Variants of a minibinder against an ATP-grasp domain-containing protein

The target was an ATP-grasp domain-containing protein from Pseudomonadota.

Target sequence: MEREGRNGPGTVVIYSNRGREALHERAVHLDLGHRLARLQGLDFGGEYDPDTRYPGGLYFVPTGTVIGRRNAGRLGMRSAADLFGGVVPRPFMATKAITHGLLRSGAQAPPGWSPGFVRRVADAVLRGFTAFNRKEAGEAGRRLLAEGPLRIKPVLATGGRGQRLVADPAELERQLAALDETELSRFGLVLEEHLEQVSTYSVGQVQVGDLLATYCGTQRLTRDNRGEEVYGGSDLLVVAGDFAELLALELDDPLRLAVQQARIYDAAALRSFAGFFASRRNYDIARGLDSRGRTRSGVLEQSWRIGGASSAEIAALEAFRAGARSVRTSSLELFGEDKVAPAGACVLFRGEDPELGYLTKCVVTTDNGNP

Starting binder, the first template: MLSKKEREQIEQARRMLAELLQEMEIFEEYFEENGGKMDEKARRYRDKIVYGLYEKLVEHLREMFR

Here is the predicted structure of the unmutated complex.
């Protein structure tokens, strides 16, 4: 362990570094913090208080990706062993902006932009561009429109919010004119080929102490209390070990490709971004048809912080500590008071949320291995 | 007692200030890594990002106290 020279066990704390946090999210984060403390033999200290002295040192659970080497260092986050999540030196690295290349050599980019990363992931991502100003976004968009419709993806929105399908140059210009130039310079904008009949896969890896889990799976959609289609959970196949152990399983071809693409992206990030480290790494992969009917598959986005699949990830680590070598875990979000958690589920939150209405968040583990 | 609107305005101002401080630290880190040299990337970062956030914060504060 990297915590030396201290008396007593270390302490796990929740570090609230995202904006507003919903009640149901806070409840889940506190529960997962407790579980992470048990997995490591540490105390649980609740939410981080900078005025408290923590003998034995700290293990952090940030609610967002931690930005800035100085910021992380002041808190004591010096390696992947110090947190459940990740640290990046620049804000754009915490977003999907890194996924695609720039319009050309010499295009505007913030300090730390890596052409090497772009090269390393070229076969693992969809067609697209990242741009850090309106002019270059416009030219990138026009190039993509020559091949078909595109999606404009603001990088700070979650769950696909704010994404726009663009099929013609006039709509492209309207969408770009509405963007805030400071935000664009800071975080960039993604312009990406549009796909039809999309399947979305999740692939990731987590390390907590000496426990290492690598997983693949799918996301489910459900209807919220307003009837809108939203994230409803993740269904994961998890192995104790690295990507090699995961790829040794019998995976269908689309899922195997998704895992290979995530592995490429994951390795590229670790090699390309000085100052980057993460103990929780999750990747969304989309597979679908382009405008010419060709099958496309690629990584859409990384997440180097606690996320929707994390209850399933941590449940798998608990099973591995108990001796399992592979498990299936599911995180579920059930909307409505009439919905009942499955038998054997661990309920992490059940109640009324001021904005979402009544929901249940739970996790289920089965020890059945492969599907 | 602060109204709901007043509380929201103060919270927004706090978030904007936190963002500005974060970007100032990142700018300082880049400047130090670059040997204390104000090159074109540093000027662009200062002018488009740090000053951009400053202007947004000042505009918000003006509206908050009208």
């Amino acid at each position: 362990m990297e915590r030396e020279g201290r008396n007593g066990p270390g302490t796990v704390v929740i570090y609230s570094n995202r904006g507003r946090e919903a009640l149901h999210e806070r409840a889940v984060h506190l529960d997962l913090g407790h579980r992470l403390a048990r997995l490591q033999g540490l105390d649980f200290g609740g939410e981080y208080d900078p005025d408290t002295r923590y003998p034995g040192g700290l293990y952090f659970v940030p609610t967002g990706t931690v930005i800035g080497r100085r910021n992380a260092g002041r808190l004591g986050m010096r390696s992947a062993a110090d947190l459940f999540g990740g640290v990046v030196p620049r804000p754009f690295m915490a977003t999907k902006a890194i996924t695609h290349g720039l319009l050309r050599s010499g295009a505007q980019a913030p300090p730390g932009w890596s052409p090497g990363f772009v090269r390393r992931v070229a076969d693992a991502v969809l067609r697209g561009f990242t741009a850090f100003n309106r002019k270059e976004a416009g030219e990138a968009g026009r190039r993509l429109l020559a091949e078909g419709p595109l999606r404009i993806k603001p990088v700070l929105a979650t769950g696909g919010r704010g994404q726009r399908l663009v099929a013609d140059p006039a709509e492209l210009e309207r969408q770009l004119a509405a963007l805030d130039e400071t935000e664009l310079s800071r975080f960039g904008l993604v312009l990406e080929e549009h796909l039809e009949q999309v399947s979305t896969y999740s692939v990731g890896q987590v390390q907590v102490g000496d426990l290492l889990a690598t997983y693949c799976g799918t996301q489910r959609l459900t209807r919220d209390n307003r009837g809108e289609e939203v994230y409803g959970g993740s269904d994961l196949l998890v192995v104790a070990g690295d990507f090699a152990e995961l790829l040794a399983l019998e995976l269908d071809d689309p899922l195997r490709l998704a895992v290979q693409q995530a592995r490429i992206y994951d390795a590229a990030a670790l090699r390309s971004f000085a100052g980057f480290f993460a103990s929780r790494r999750n990747y969304d992969i989309a597979r679908g048809l382009d405008s010419r009917g060709r099958t496309r598959s690629g990584v859409l986005e990384q997440s180097w912080r606690i996320g929707g699949a994390s209850s399933a990830e941590i449940a798998a680590l608990e099973a591995f500590r108990a001796g399992a070598r592979s498990v299936r875990t599911s995180s579920l979000e059930l909307f409505g008071e009439d919905k009942v958690a499955p038998a054997g589920a661990c309920v992490l939150f059940r109640g009324e949320d001021p904005e979402l209405g009544y929901l249940t968040k739970c996790v289920v583990t089965t020890d059945n291995g492969n599907p | 007692m602060l109204s709901k609107k007043e509380r929201e305005q103060i919270e927004q101002a706090r978030r904007m200030l936190a963002e500005l401080l974060q970007e100032m630290e990142i700018f300082e880190e880049y400047f130090e890594e670059n040997g204390g040299k104000m090159d074109e990337k540093a000027r662009r970062y200062r002018d488009k990002i740090v000053y951009g956030l400053y202007e947004k914060l000042v505009e918000h504060l003006r509206e908050m106290f009208r």

All structures and binding outcomes here are computed predictions, not measurements.

Trial 1 made the mutation K48->F in the binder's second helix, and the variant ranked far worse than the template. The lysine had only grazed target residues Q108, E181, T182 and S185. With phenylalanine, the binder could not be placed reliably on the target, so there were no new contacts to inspect. A rigid ring was probably a poor fit for polar surroundings that a flexible lysine could adapt to.

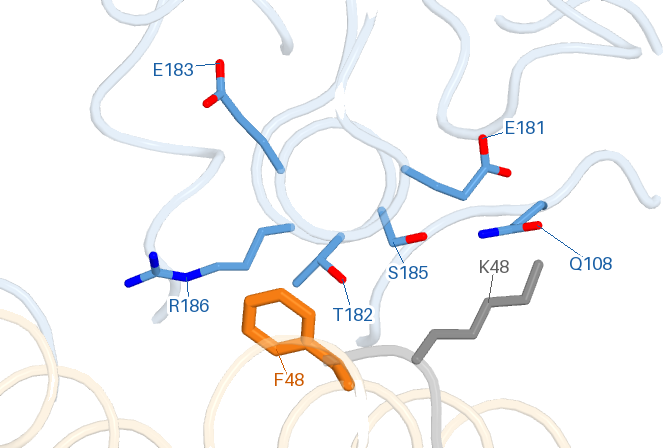
K48->F laid onto the template's pose near target Q108, E181, T182 and S185, with the old side chain gray, the new one orange and target residues blue. In every panel, a dashed line is a polar contact in that particular model; the text counts only contacts that most of the models share.

Trial 2 combined I26->D with K48->Q, and predicted affinity fell sharply. Binder I26, on the first helix, had rested against target loop residues R90 and P91, and the variant had no dependable binding mode. Putting a charge against a proline ring is a plausible cause, though its effect could not be separated from the change at position 48.

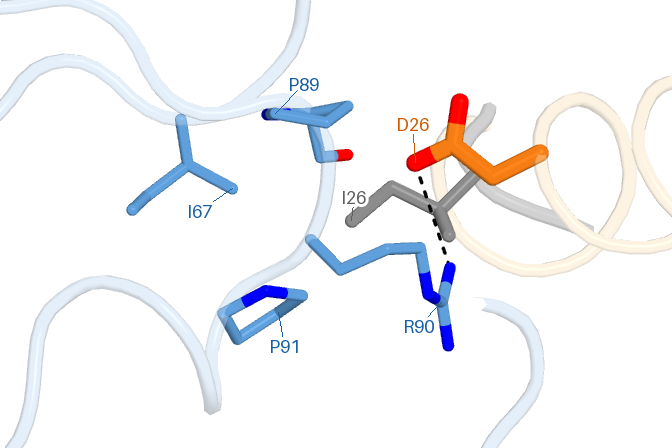
I26->D beside target I67, P89, R90 and P91.

In trial 3, E19->G and L53->S together scored far below the template. Both original residues had engaged target R186: E19 through a salt bridge from the first helix, and L53 through packing from the second, where it also met target T182. The modeled complex became uncertain. Glycine has no side chain and serine offers little nonpolar surface, so the binder likely lost support around R186 from both helices at once.

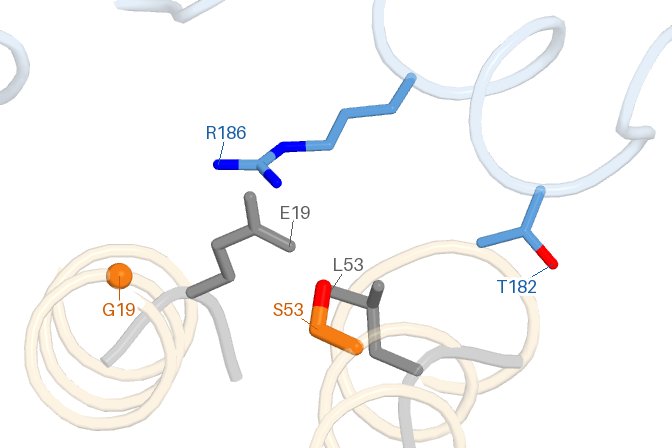
E19->G and L53->S with target T182 and R186.

Trial 4 tested G52->H alone, which was predicted to be severely damaging. The glycine, on the second helix, had made only a glancing contact with target T182, and no trustworthy arrangement emerged with histidine. The helix may pass too close to the target here to leave room for a large, projecting side chain.

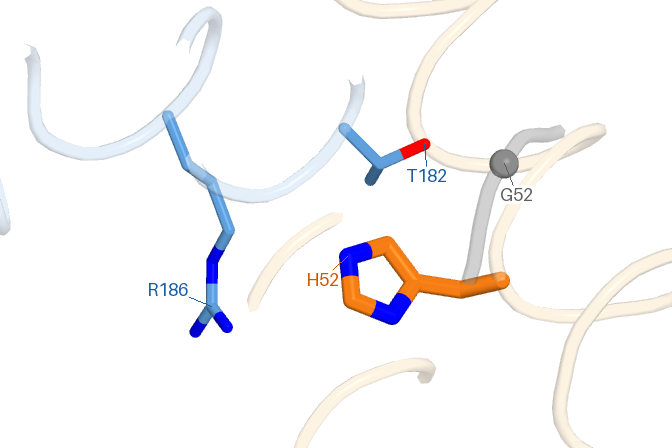
G52->H laid onto the template's pose, near target T182 and R186.

Trial 5 paired I26->L with E29->R and ranked far worse. Binder E29 had lain against target R70 and hydrogen bonded to its backbone, while I26 had covered target R90 and P91. The variant could not be positioned with confidence. Leucine is a conservative replacement, so the charge reversal was the stronger suspect, since it brought a positive side chain toward target R69, R70 and R74. This pair alone could not prove that.

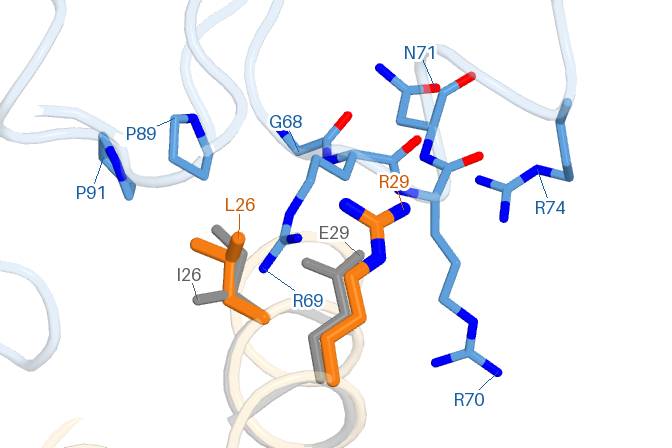
I26->L and E29->R on the template's pose, with target R69, R70, R74 and P91.

With I26->K in trial 6, predicted affinity dropped steeply. No credible complex replaced the one in which isoleucine had packed against target R90 and P91. As a single mutation, this tied the loss to position 26. Lysine presumably suffered both from burying a charge and from approaching a target arginine.

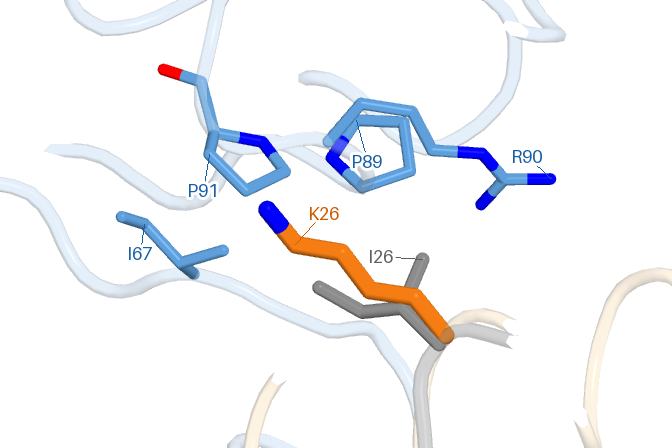
I26->K on the template's pose, among target I67, P89, R90 and P91.

Trial 7 introduced E19->D and I26->L, and the pair ranked better than the template. The shorter D19 kept the salt bridge to target R186 and also packed against that residue. L26 stayed on target P91, and a backbone hydrogen bond to target R90 took the place of the earlier packing there. Both mutations preserved the chemistry while adjusting the shape, and neither could be credited alone. The result did strengthen the case against E29->R in trial 5. This variant became the template.

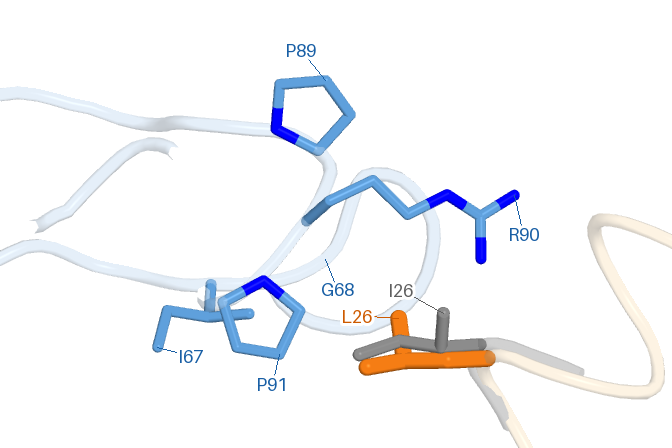
I26->L with target I67, G68, P89, R90 and P91.

Trial 8, R44->F with K48->G, scored about level with the new template. Binder R44 had leaned only on target Q108, whereas F44 spread across Q108, A109, P110 and S185. Glycine gave up the packing that K48 made against target Q108 in this template and merely brushed T182 and S185. Elsewhere, binder E29 gained a salt bridge to target R70 while binder E33 lost one to target R90. Gains and losses may have canceled, and the variant was not kept.

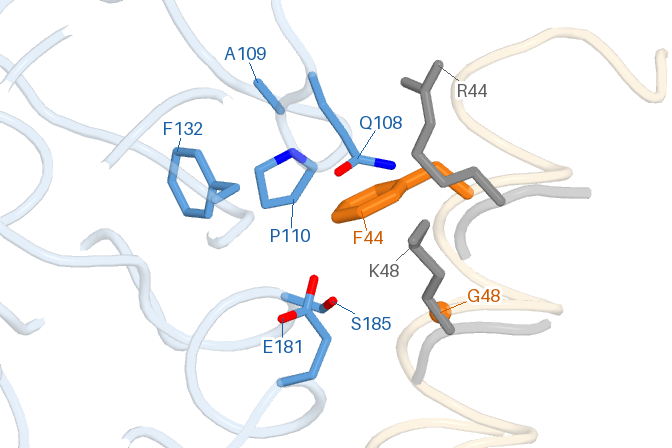
R44->F and K48->G near target Q108, A109, P110 and S185.

In trial 9, Y45->H was predicted to be tolerated, with no real change in rank. The tyrosine had sat on target P111. Histidine retained that contact, reached target Q108, A109, P110 and S185, and hydrogen bonded to Q108 and the backbone of S185. Target R90 also exchanged its salt bridge with binder E33 for one with E23. The wider contacts brought no predicted advantage, so the template stayed as it was.

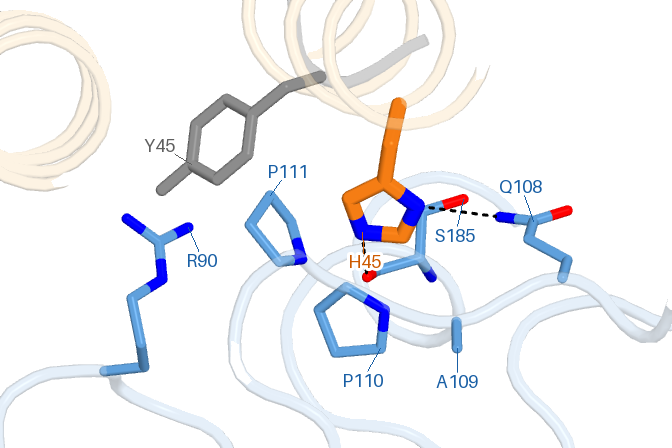
Y45->H among target Q108, A109, P110, P111 and S185.

Trial 10 put R44->F together with G52->P, and predicted affinity rose. F44 again extended from target Q108 onto A109, P110 and S185, and P52 settled against target T182, which glycine had hardly reached. Binder K41 gained contact with target P111 and a hydrogen bond to the A109 backbone, while binder Q22 and E33 lost their polar links to target R186 and R90, respectively. Proline often disrupts a helix, but its compact ring may have fitted where histidine had not. The gain could not be divided between the mutations, and both entered the template.

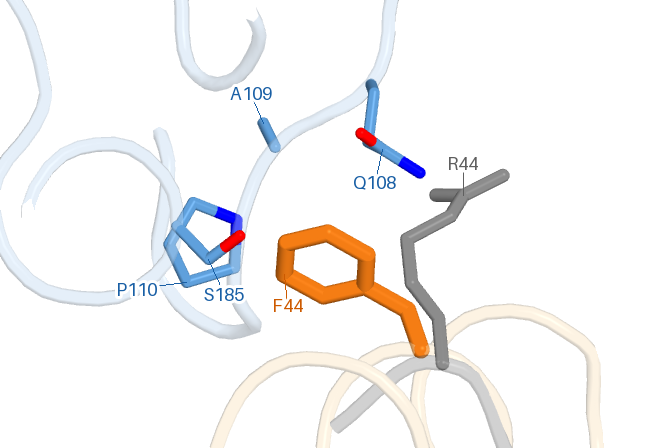
R44->F with target Q108, A109, P110 and S185.

Trial 11 applied Y45->H to this updated template and scored above it. Histidine lay on target P111 just as tyrosine had. Binder Q22 recovered its hydrogen bond to target R186, and binder K41 lost its bond to the backbone of target A109. These shifts did not clearly explain the gain. Since the same mutation had been neutral in trial 9, its value apparently depended on F44, P52 or both. H45 was carried forward.

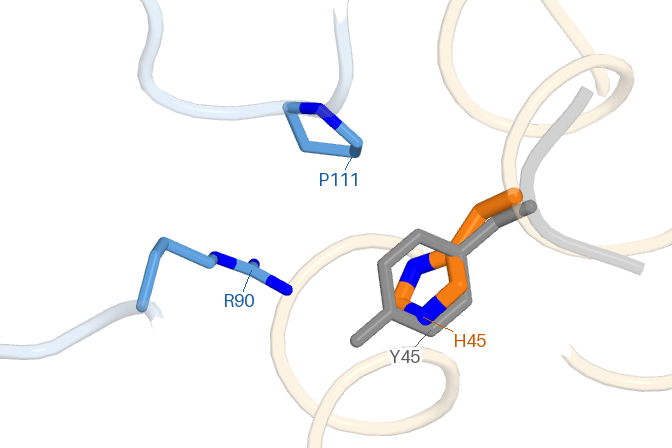
Y45->H beside target R90 and P111.

The mutations of trial 12, E11->Q and E29->Y, were expected to hurt binding. Position 11 had no lasting contact with the target in either form, which pointed toward position 29. Tyrosine still lay against target R70 but lacked the glutamate's salt bridge and its hydrogen bond to the backbone. Binder E25 and E28 lost their contacts with R70 too. Packing alone seemed a poor substitute for an acid facing this basic patch.

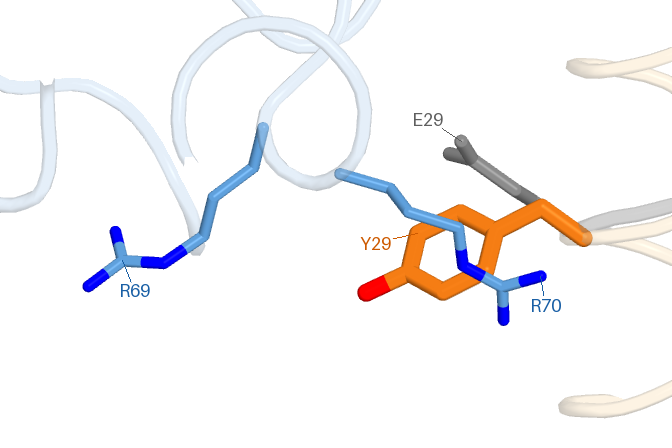
E29->Y next to target R69 and R70.

Trial 13 made Q22->I and E25->W, and the result ranked worse. Binder Q22 had hydrogen bonded to target R186, and E25 had touched target R70 while pairing with R74. Neither replacement kept a steady hold on the target, and binder E28 and E29 each lost a polar link to R70. The added hydrophobic surface apparently found no partner among these arginines, although either mutation could have caused most of the loss.

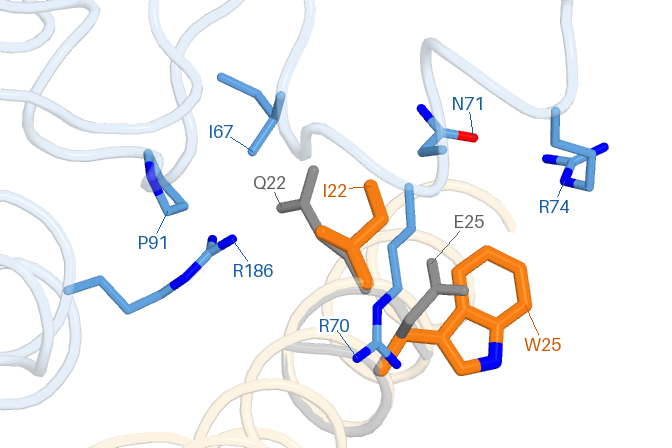
Q22->I and E25->W with target I67, R70, R74 and R186.

Trial 14 changed only L53->Q, and predicted affinity fell. Leucine had nestled against target T182 and R186, whereas glutamine only skimmed them. The two side chains are similar in size, so the likely issue was polarity: a threonine methyl group and the aliphatic stem of an arginine make good partners for a hydrophobic residue. That reading also fitted the serine variant in trial 3.

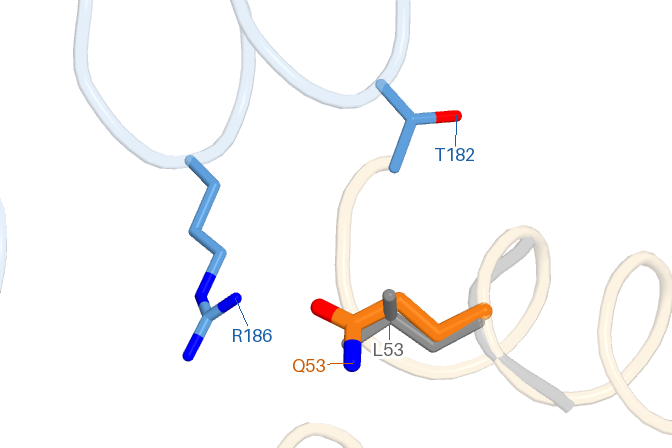
L53->Q near target T182 and R186.

F44->I, in trial 15, scored below the template. Isoleucine reached only target Q108, giving up the ring's contacts with A109, P110 and S185. This isolated a contribution from F44 in the current template. Being hydrophobic was evidently not enough, and the length and broad face of phenylalanine probably let it span the two target segments.

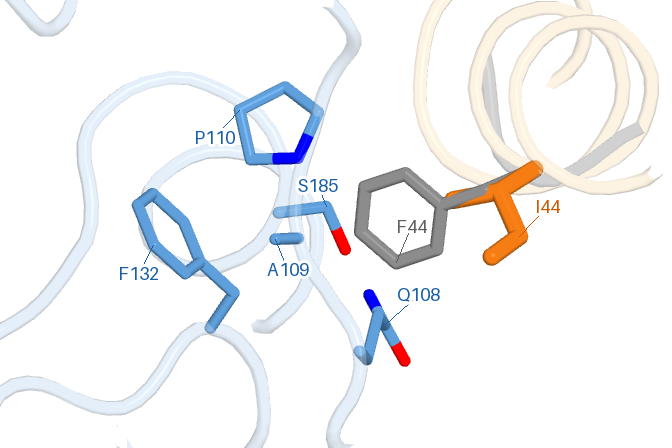
F44->I with target Q108, A109, P110, F132 and S185.

Trial 16 combined the reversion D19->E with K41->I and was predicted to be damaging. E19 made the same kinds of contact with target R186 as D19. K41 had lain along target P110 and P111, while the shorter isoleucine met only P111. Binder Q22 picked up target I67, but binder E29 lost its hydrogen bond to the backbone of target R70. Reduced reach at position 41 may have mattered, though a cost at position 19 could not be excluded.

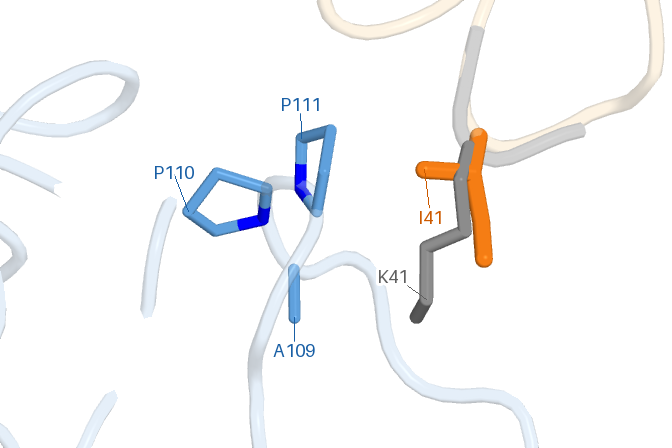
K41->I beside target A109, P110 and P111.

Trial 17 tried L26->K, which ranked far worse than the template. Leucine had provided packing against target P91 and a backbone hydrogen bond to R90, and with lysine the binder's placement was no longer reliable. This echoed trial 6 and suggested that the intervening gains could not offset a charge at this position.

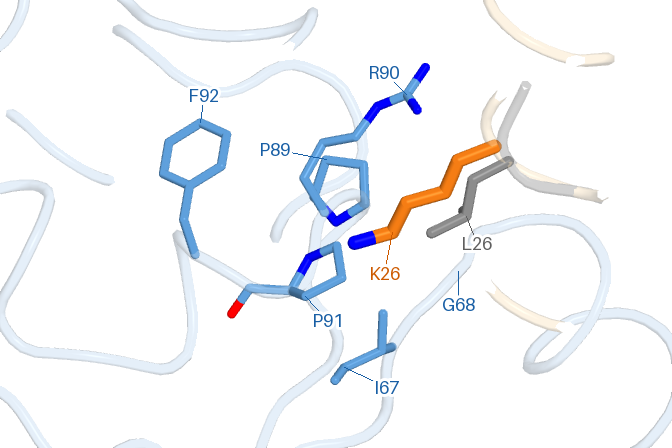
L26->K on the template's pose, with target I67, P89, R90 and P91.

The best design overall came from trial 11. It carried E19->D, I26->L, R44->F, Y45->H and G52->P, ranked far better than the start, and had a confidently modeled interface.

Final sequence: MLSKKEREQIEQARRMLADLLQEMELFEEYFEENGGKMDEKARFHRDKIVYPLYEKLVEHLREMFR

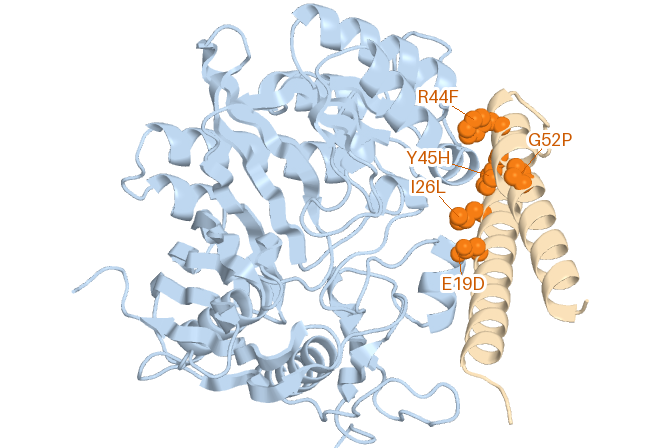
The whole final complex, with the target pale blue, the binder pale orange and the side chains that differ from the start as orange spheres.

Against this target, the predictions favored an acidic first helix facing the arginines. Binder D19 and E23 paired with target R186, E25 with R74, E33 with R69, and E28, E29 and E32 with R70, while binder Q22 added a hydrogen bond to R186. Within that polar face, position 26 called for an aliphatic side chain against target P91, which was leucine in the best design.

On the second helix, the predictions mostly favored close packing. That meant an aromatic F44 across target Q108 to P110 and S185, binder K41 and H45 on target P111, and nonpolar I49, P52 and L53 along target T182, S185 and R186. Binder K56 added a salt bridge to target D180. Histidine at 45 helped only once F44 and P52 were present, and D19 and P52 were never tested alone.

The clearest things to avoid were a charge at binder position 26, a bulky aromatic ring at 48 or 52, a smaller branched residue at 44 and a polar one at 53. With less certainty, because the mutations came in pairs, the predictions also disfavored removing the acid at 29 or making positions 22 and 25 hydrophobic.